# Fitting a minibinder to a DUF6215 domain

How does a small protein hold on to a surface that mixes oily side chains, charged groups and exposed backbone? Hydrophobic groups gain from burial, but polar groups give up water only at a price, which a well-placed partner must repay. That is the problem at this site on a DUF6215 domain-containing protein from Streptomyces.

Target sequence: MLSGTELCETLHRPDLAALLGTPGERAKSANGSDSTVGSGSDAIAIPSAEVEFETYTVTLAATYDGRPVAGSMAYPGNDARRVTALGRPAVLYSDRTISISFRLDGSDASSGGPGLPVRTLSVAQDAKDGGGSFEVSLWRTDGMVPDDAVLLRVAEKVLPTVPGWAGRR

Starting 70-residue binder: MKSKEEDLKDEYPARRFRRLVRQMYFKVKKSGVPNPEPVIDALEQFIYELVKQGKFEELNNAFIDLLPLQ

Modelled complex:
Amino acid sequence: MLSGTELCETLHRPDLAALLGTPGERAKSANGSDSTVGSGSDAIAIPSAEVEFETYTVTLAATYDGRPVAGSMAYPGNDARRVTALGRPAVLYSDRTISISFRLDGSDASSGGPGLPVRTLSVAQDAKDGGGSFEVSLWRTDGMVPDDAVLLRVAEKVLPTVPGWAGRR
Amino acid sequence: MKSKEEDLKDEYPARRFRRLVRQMYFKVKKSGVPNPEPVIDALEQFIYELVKQGKFEELNNAFIDLLPLQ
Repeated sequence: MLSGTELCETLHRPDLAALLGTPGERAKSANGSDSTVGSGSDAIAIPSAEVEFETYTVTLAATYDGRPVAGSMAYPGNDARRVTALGRPAVLYSDRTISISFRLDGSDASSGGPGLPVRTLSVAQDAKDGGGSFEVSLWRTDGMVPDDAVLLRVAEKVLPTVPGWAGRR
Repeated sequence: MKSKEEDLKDEYPARRFRRLVRQMYFKVKKSGVPNPEPVIDALEQFIYELVKQGKFEELNNAFIDLLPLQ
């Protein structure tokens, strides 16, 4: 099972800005997370990494839930379509960044912003879509929808370097 | 102990919840709050309630007023 640190080291490769088409940009931040949902024997690991640039933010996540990526086809409003990525079942779909603002102390200190359009590629962890996913997500700071060609280019270079990728059928 | 994700039995709500939790974590981490755990718990519960009710449109521009945690 991958850690947020492993995902971050995988994602934050020296050529990432070039893969995004912005080769002069430097990352503003690069973070990993080892979040889980649930507790005890029912916990599902949802490790992820986020690298933020001036033009783009890109994420790499893994989900160990035993569910097929085909389930991402469930809601037509997400503009979902099935694709094959790196020889594996995948779904390409639209989402939005979280747009929840919060205030901690009764003051006007809000961290809110509009939800930005996201394009996500969710790739099965094995060729039979037997459960679990690796996900690459991309959004632009300017609020325009990112080009799928950029997302796919990043995913195709990054995913094979995920530790254990080749050992997953 | 039943997890919030298990309580969300439909495939899309469960996947949406996981994505929102990931993004919320990075948002709180970047905010620099000194005690992030109670803030994360409160936001996760807020997100869960909206997702459980199918109120995905409210998640597109939501505000929550959290009291300072001591």

The binder lays its first helix across the target and pairs a short strand with target residues S99 to R103. Each step alters the baseline, the best design so far. All structures and binding effects here are computed predictions, with no experiments behind them.

## 1. What do E6->D, R15->I and K27->V do?

Prediction: The trio is neutral, and the baseline stays. Loop residue 6 remains acidic, close to the like-charged target D42. In helix 1, position 15 gives up a hydrogen bond to the backbone of target P68, and position 27 moves from target F102 to G112. New backbone bonds to target S99 may compensate.

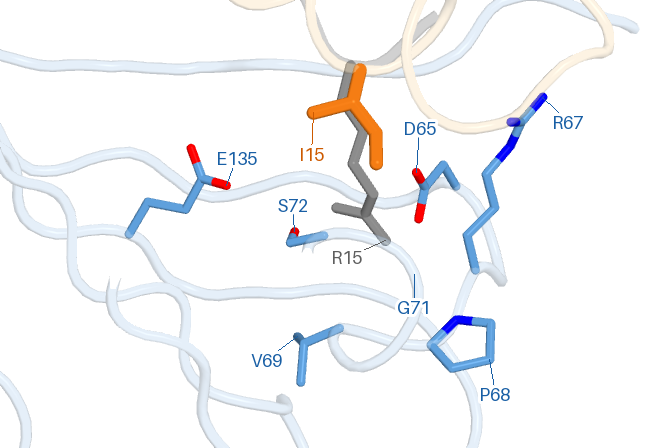
R15->I near target P68 and S72, with the old side chain gray, the new one orange and target residues blue. In every panel, a dashed line is a polar contact in that particular model; some don't hold up in repeat predictions, and the text doesn't count them.

## 2. How do A62->I and F63->E fare in the strand?

Prediction: The pair ranks higher and becomes the baseline. I62 keeps its backbone bonds to target S99 and S101 and adds packing against I98 and I100. E63 largely abandons the phenylalanine's contacts with target S101 to R103. Isoleucine suits both a strand and oily neighbors, making it the likelier contributor, though neither change is tested alone.

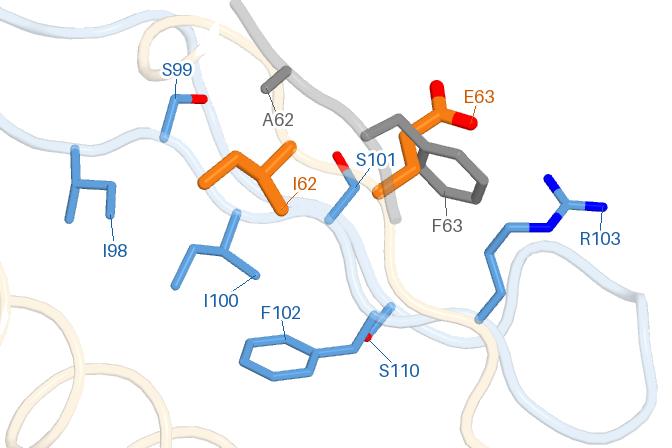
A62->I and F63->E beside target residues I98 to R103.

## 3. What about E11->W, I62->Y and I64->L?

Prediction: This combination is deleterious and is dropped. W11, in helix 1, extends its packing from target R67 to G71 and S72. However, Y62 loses its backbone bonds and most of its packing, while L64 loses the bond to target S101. Disrupted strand pairing plausibly outweighs the added surface.

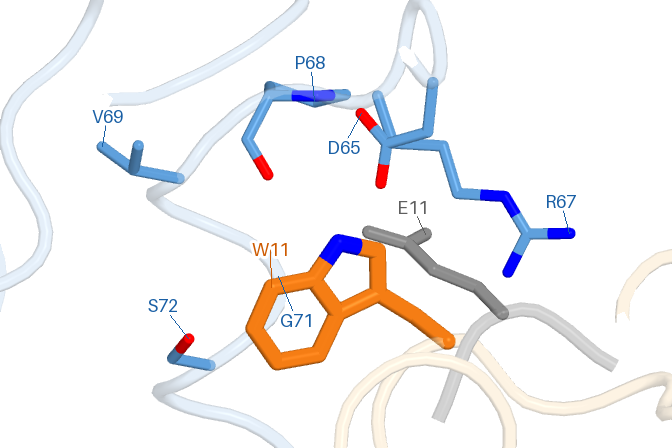
E11->W beside target R67, G71 and S72.

## 4. Do R16->K, K27->V and N61->S matter?

Prediction: The ranking holds level, so the baseline is unchanged. K16 preserves helix 1's salt bridge to target D95. V27 loses contact with target I98 but still rests on I100, and loop position 61 only grazes target S99 either way.

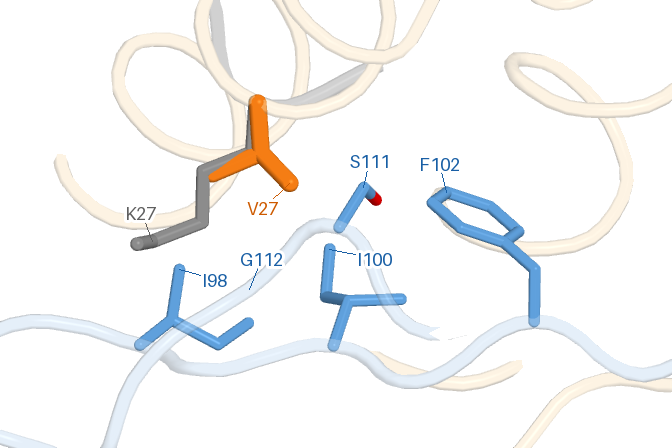
K27->V near target I98, I100 and F102.

## 5. What follows from F26->N?

Prediction: This change is expected to hurt, and F26 stays. From helix 1, its ring covers target N31 to S33 and S48 to E50. Asparagine offers a hydrogen bond to target E50 instead, apparently a poor exchange for broad contact across two strands.

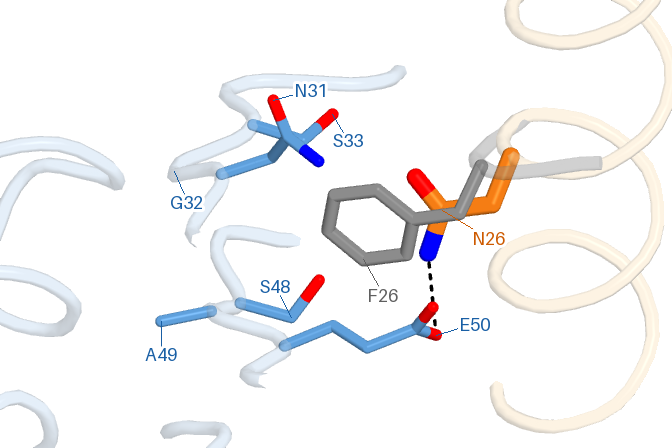
F26->N against target N31 to S33 and S48 to E50.

## 6. Where does Y12->L lead?

Prediction: It is neutral and is not adopted. The tyrosine in helix 1 packs against target Y75, and leucine keeps that contact while reaching M73 and A74. An aromatic ring seems optional here.

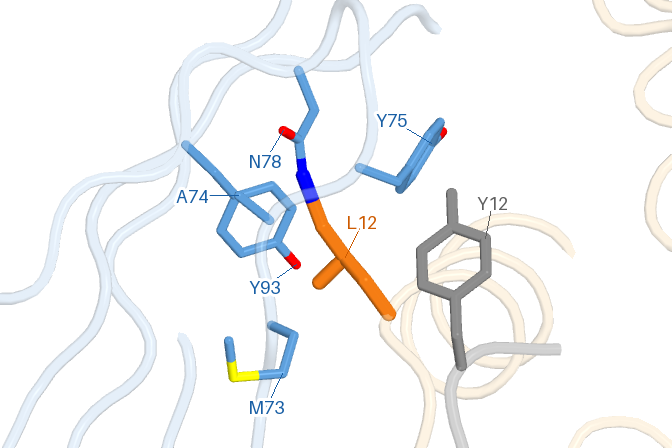
Y12->L beside target M73, A74 and Y75.

## 7. What happens with E44->R?

Prediction: The change is beneficial and joins the baseline. Glutamate at this helix 2 position has no lasting target contact, whereas arginine hydrogen-bonds to the backbone of target T36. Its length and ability to donate to a carbonyl may explain the gain, as may the charge reversal near an acidic target.

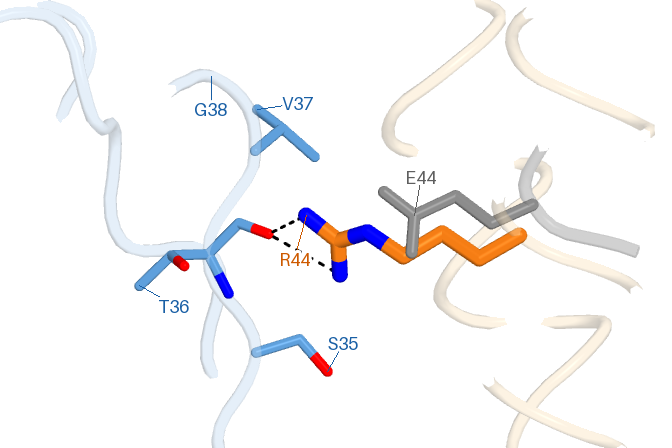
E44->R beside the target loop from S35 to G38.

## 8. How does L67->P affect the tail?

Prediction: The design ranks lower and is set aside. L67, just past the binder's strand, packs against target D105, and proline loses that contact. Its rigid ring and missing backbone NH may also fit poorly beside the paired strands.

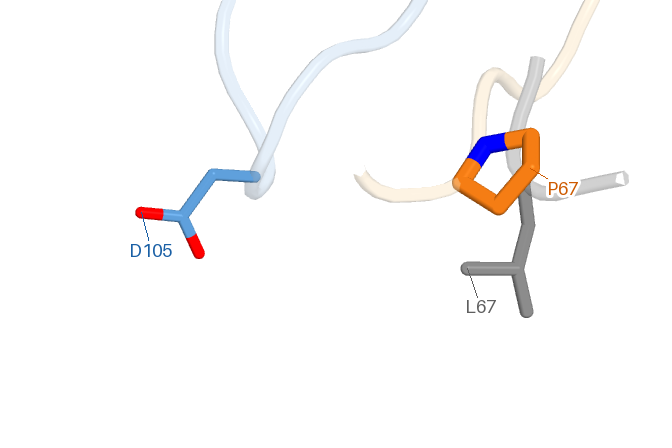
L67->P near target D105.

## 9. What comes of L20->A, Y25->R and L66->A?

Prediction: Together they are expected to help, and all are carried forward. In helix 1, A20 withdraws from target I98, while R25 replaces packing on target S33 with a hydrogen bond. A66, just after the strand, sheds packing on target F102 to L104 but keeps its backbone bond to R103. Binder R15, R19 and K29 also find new contacts, so the gain may reflect a resettled helix.

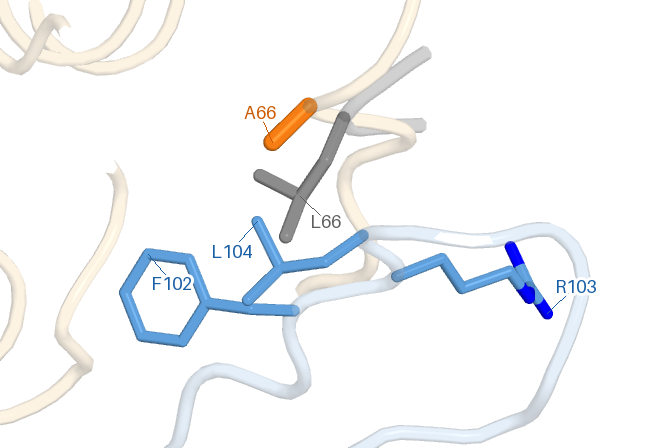
L66->A beside target F102, R103 and L104.

## 10. What is the effect of D7->A, K9->N and R44->L?

Prediction: The set is strongly deleterious and is discarded. In the opening loop, A7 removes a like-charge encounter with target D42, and N9 loses a faint touch on R67. Leucine cannot make R44's bond to target T36, and binder E5 loses its bond to target S39. A looser hold on that target loop could contribute.

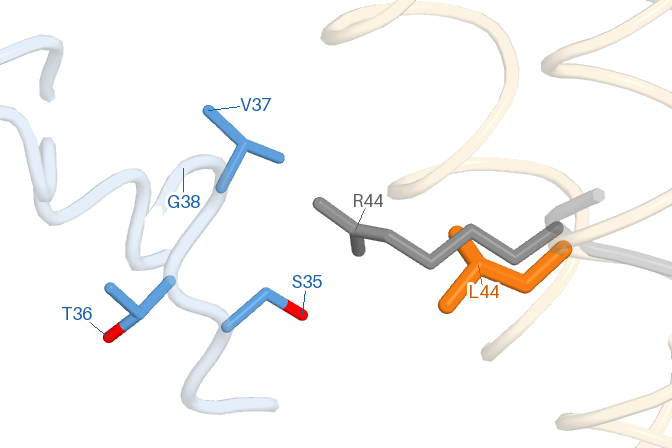
R44->L near target T36 and V37.

## 11. How do K4->E and I64->L play out?

Prediction: They rank far lower, leaving the baseline in place. Loop residue 4, previously unengaged, bonds to the backbone of target G38. L64, however, loses the isoleucine's packing on target F102 and backbone bond to R103. As in step 3, leucine accompanies incomplete strand pairing, though again it is not tested alone.

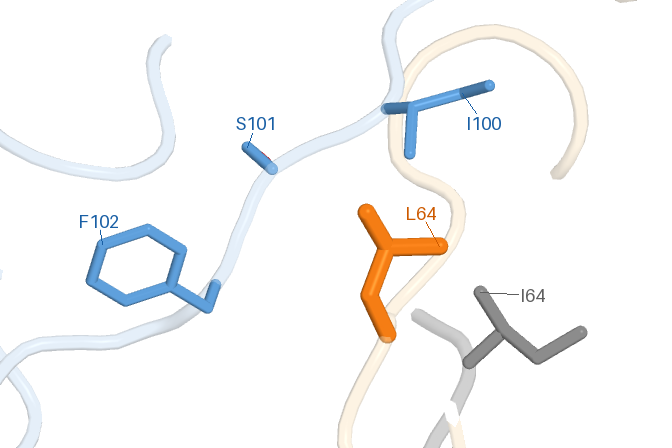
I64->L beside target I100, S101 and F102.

## 12. What about D7->R, L59->M and I64->F?

Prediction: These changes are expected to hurt and are not kept. R7 leaves target D42 without forming a salt bridge, and M59, in helix 3, retains the backbone bond to target S99. F64 preserves the strand pairing but no longer packs on target F102, suggesting that shape matters as well as hydrophobicity.

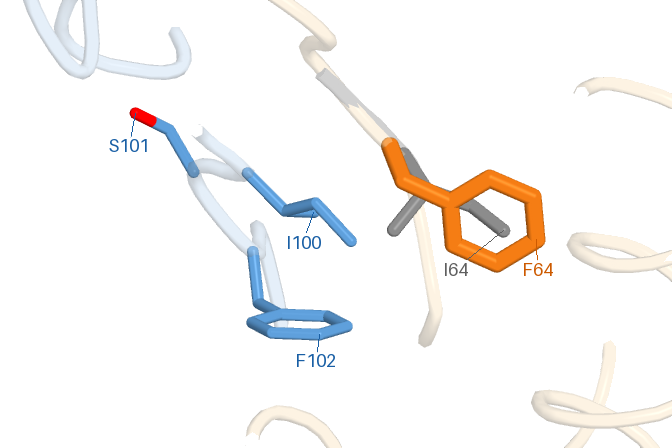
I64->F beside target I100, S101 and F102.

## 13. What do K2->I and K29->R bring?

Prediction: The pair ranks lower and is dropped. Position 2, in the opening loop, had only brushed target S39. In helix 1, K29 packs on target N31 and bonds to the backbone of G32, while arginine merely grazes S33. Conserving charge need not conserve geometry, which may be the cost here.

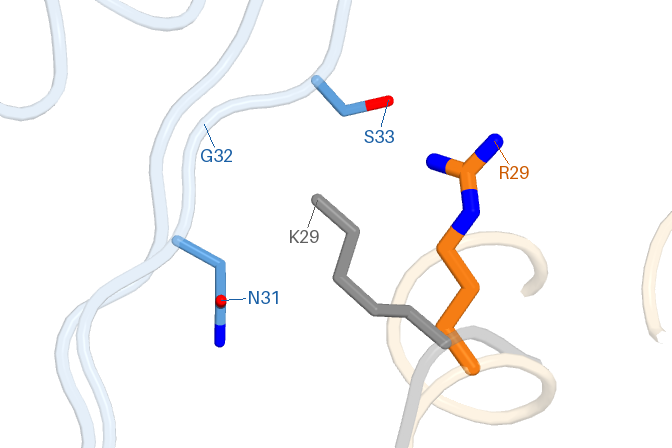
K29->R near target N31, G32 and S33.

## 14. How do R44->M and L59->Y fare?

Prediction: They are strongly deleterious, so the baseline stands. Methionine lacks arginine's donors and loses the bond to target T36, while Y59 loses the backbone bond to target S99. Separate parts of the interface are disturbed, and either could drive the drop.

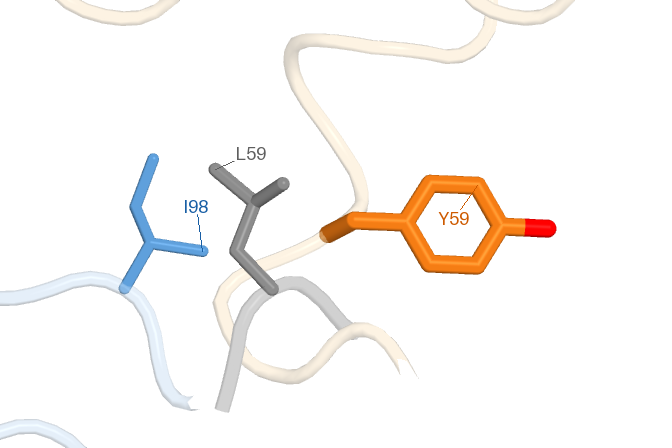
L59->Y near target I98.

## 15. What results from Q23->L and P68->A?

Prediction: The pair is beneficial and enters the baseline. L23, in helix 1, gives up glutamine's bond to the backbone of target I98, keeps packing on T97 and I98, and reaches W139. Tail position 68 has no stable contact before or after. Better hydrophobic burial is the natural reading, although a more flexible tail could contribute.

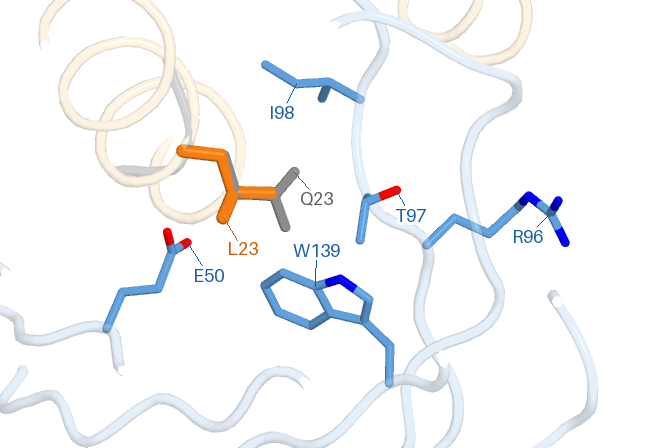
Q23->L among target T97, I98 and W139.

## 16. Do R19->L and K27->E shift the balance?

Prediction: The result is neutral, and neither helix 1 change is kept. L19 still packs on target D95 but forfeits the salt bridge and the hydrogen bonds to T120 and S137. E27 leaves target I98 and I100, retaining F102. Binder R44 also loses its bond to target T36. The contacts do not readily explain why these losses cost so little.

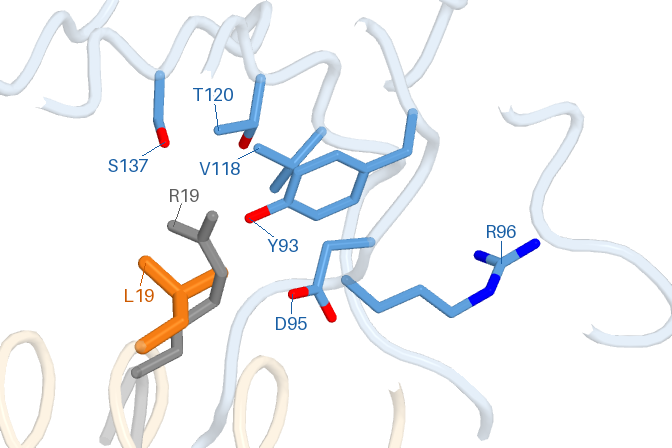
R19->L near target D95, T120 and S137.

## 17. What follows from Y12->W and R22->H?

Prediction: The design ranks far lower and is discarded. W12 keeps target Y75 and adds Y93. R22, in the middle of helix 1, forms a salt bridge with target E135 and hydrogen-bonds to T63 and the backbones of I46 and A62. Histidine, shorter and mostly uncharged, retains only packing on target S48. Losing that network is the likelier cause.

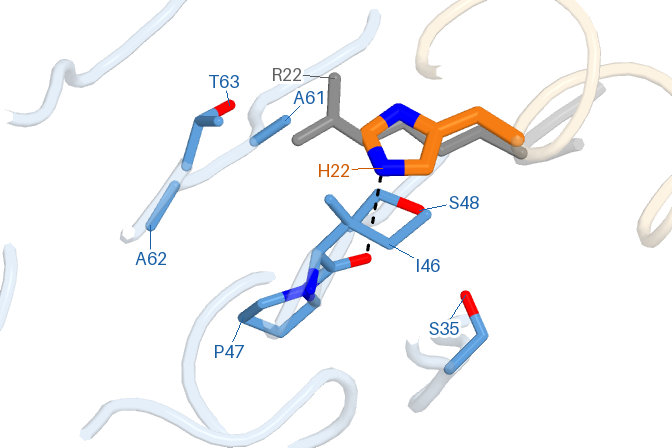
R22->H among target I46, S48, A62 and T63.

## 18. What does S31->G do?

Prediction: It is strongly deleterious, and S31 stays. The serine sits at the end of helix 1 against target F102. With glycine, no reliable binding pose emerges, so new contacts cannot be read. Added flexibility might unsettle the helix end, but that is conjecture.

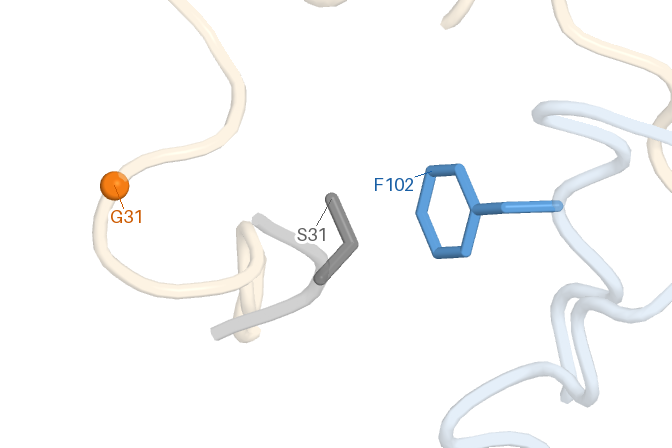
S31->G near target F102, with the variant overlaid on the earlier design's pose.

## The final design

The best design comes from step 15 and carries L20->A, Q23->L, Y25->R, E44->R, A62->I, F63->E, L66->A and P68->A. It ranks far above the start, and its interface is predicted with confidence.

Final sequence: MKSKEEDLKDEYPARRFRRAVRLMRFKVKKSGVPNPEPVIDALRQFIYELVKQGKFEELNNIEIDALALQ

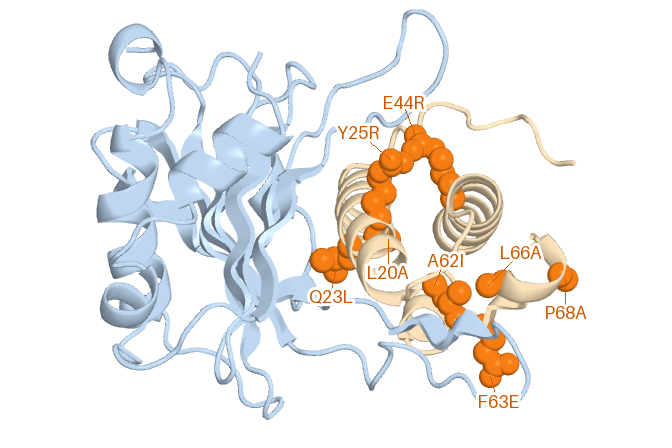
The final complex, with the target pale blue, the binder pale orange and side chains that differ from the start shown as orange spheres.

## What this target wants

The predictions favor a helix that matches each patch it crosses. Binder position 26 calls for a broad hydrophobic ring over the target's N31 and S48 strands. Position 22 appears to need arginine, reaching target E135 and nearby backbone, and position 23 suits leucine beside target I98 and W139. Lysine at 29 and serine at 31 are worth preserving, while arginine is favored at 44, facing target T36.

Along the target's S99 to R103 strand, the predictions favor intact backbone pairing, with isoleucines at binder positions 62 and 64 packing on target I100 and F102. Binder positions 15, 16, 19 and 27 look more forgiving, and 12 accepts leucine.

The clearest changes to avoid are asparagine at 26, glycine at 31 and proline at 67, each predicted to hurt on its own. Histidine at 22, nonpolar residues at 44, tyrosine at 59 or 62, and leucine or phenylalanine at 64 also look unfavorable, although that evidence comes only from combined changes.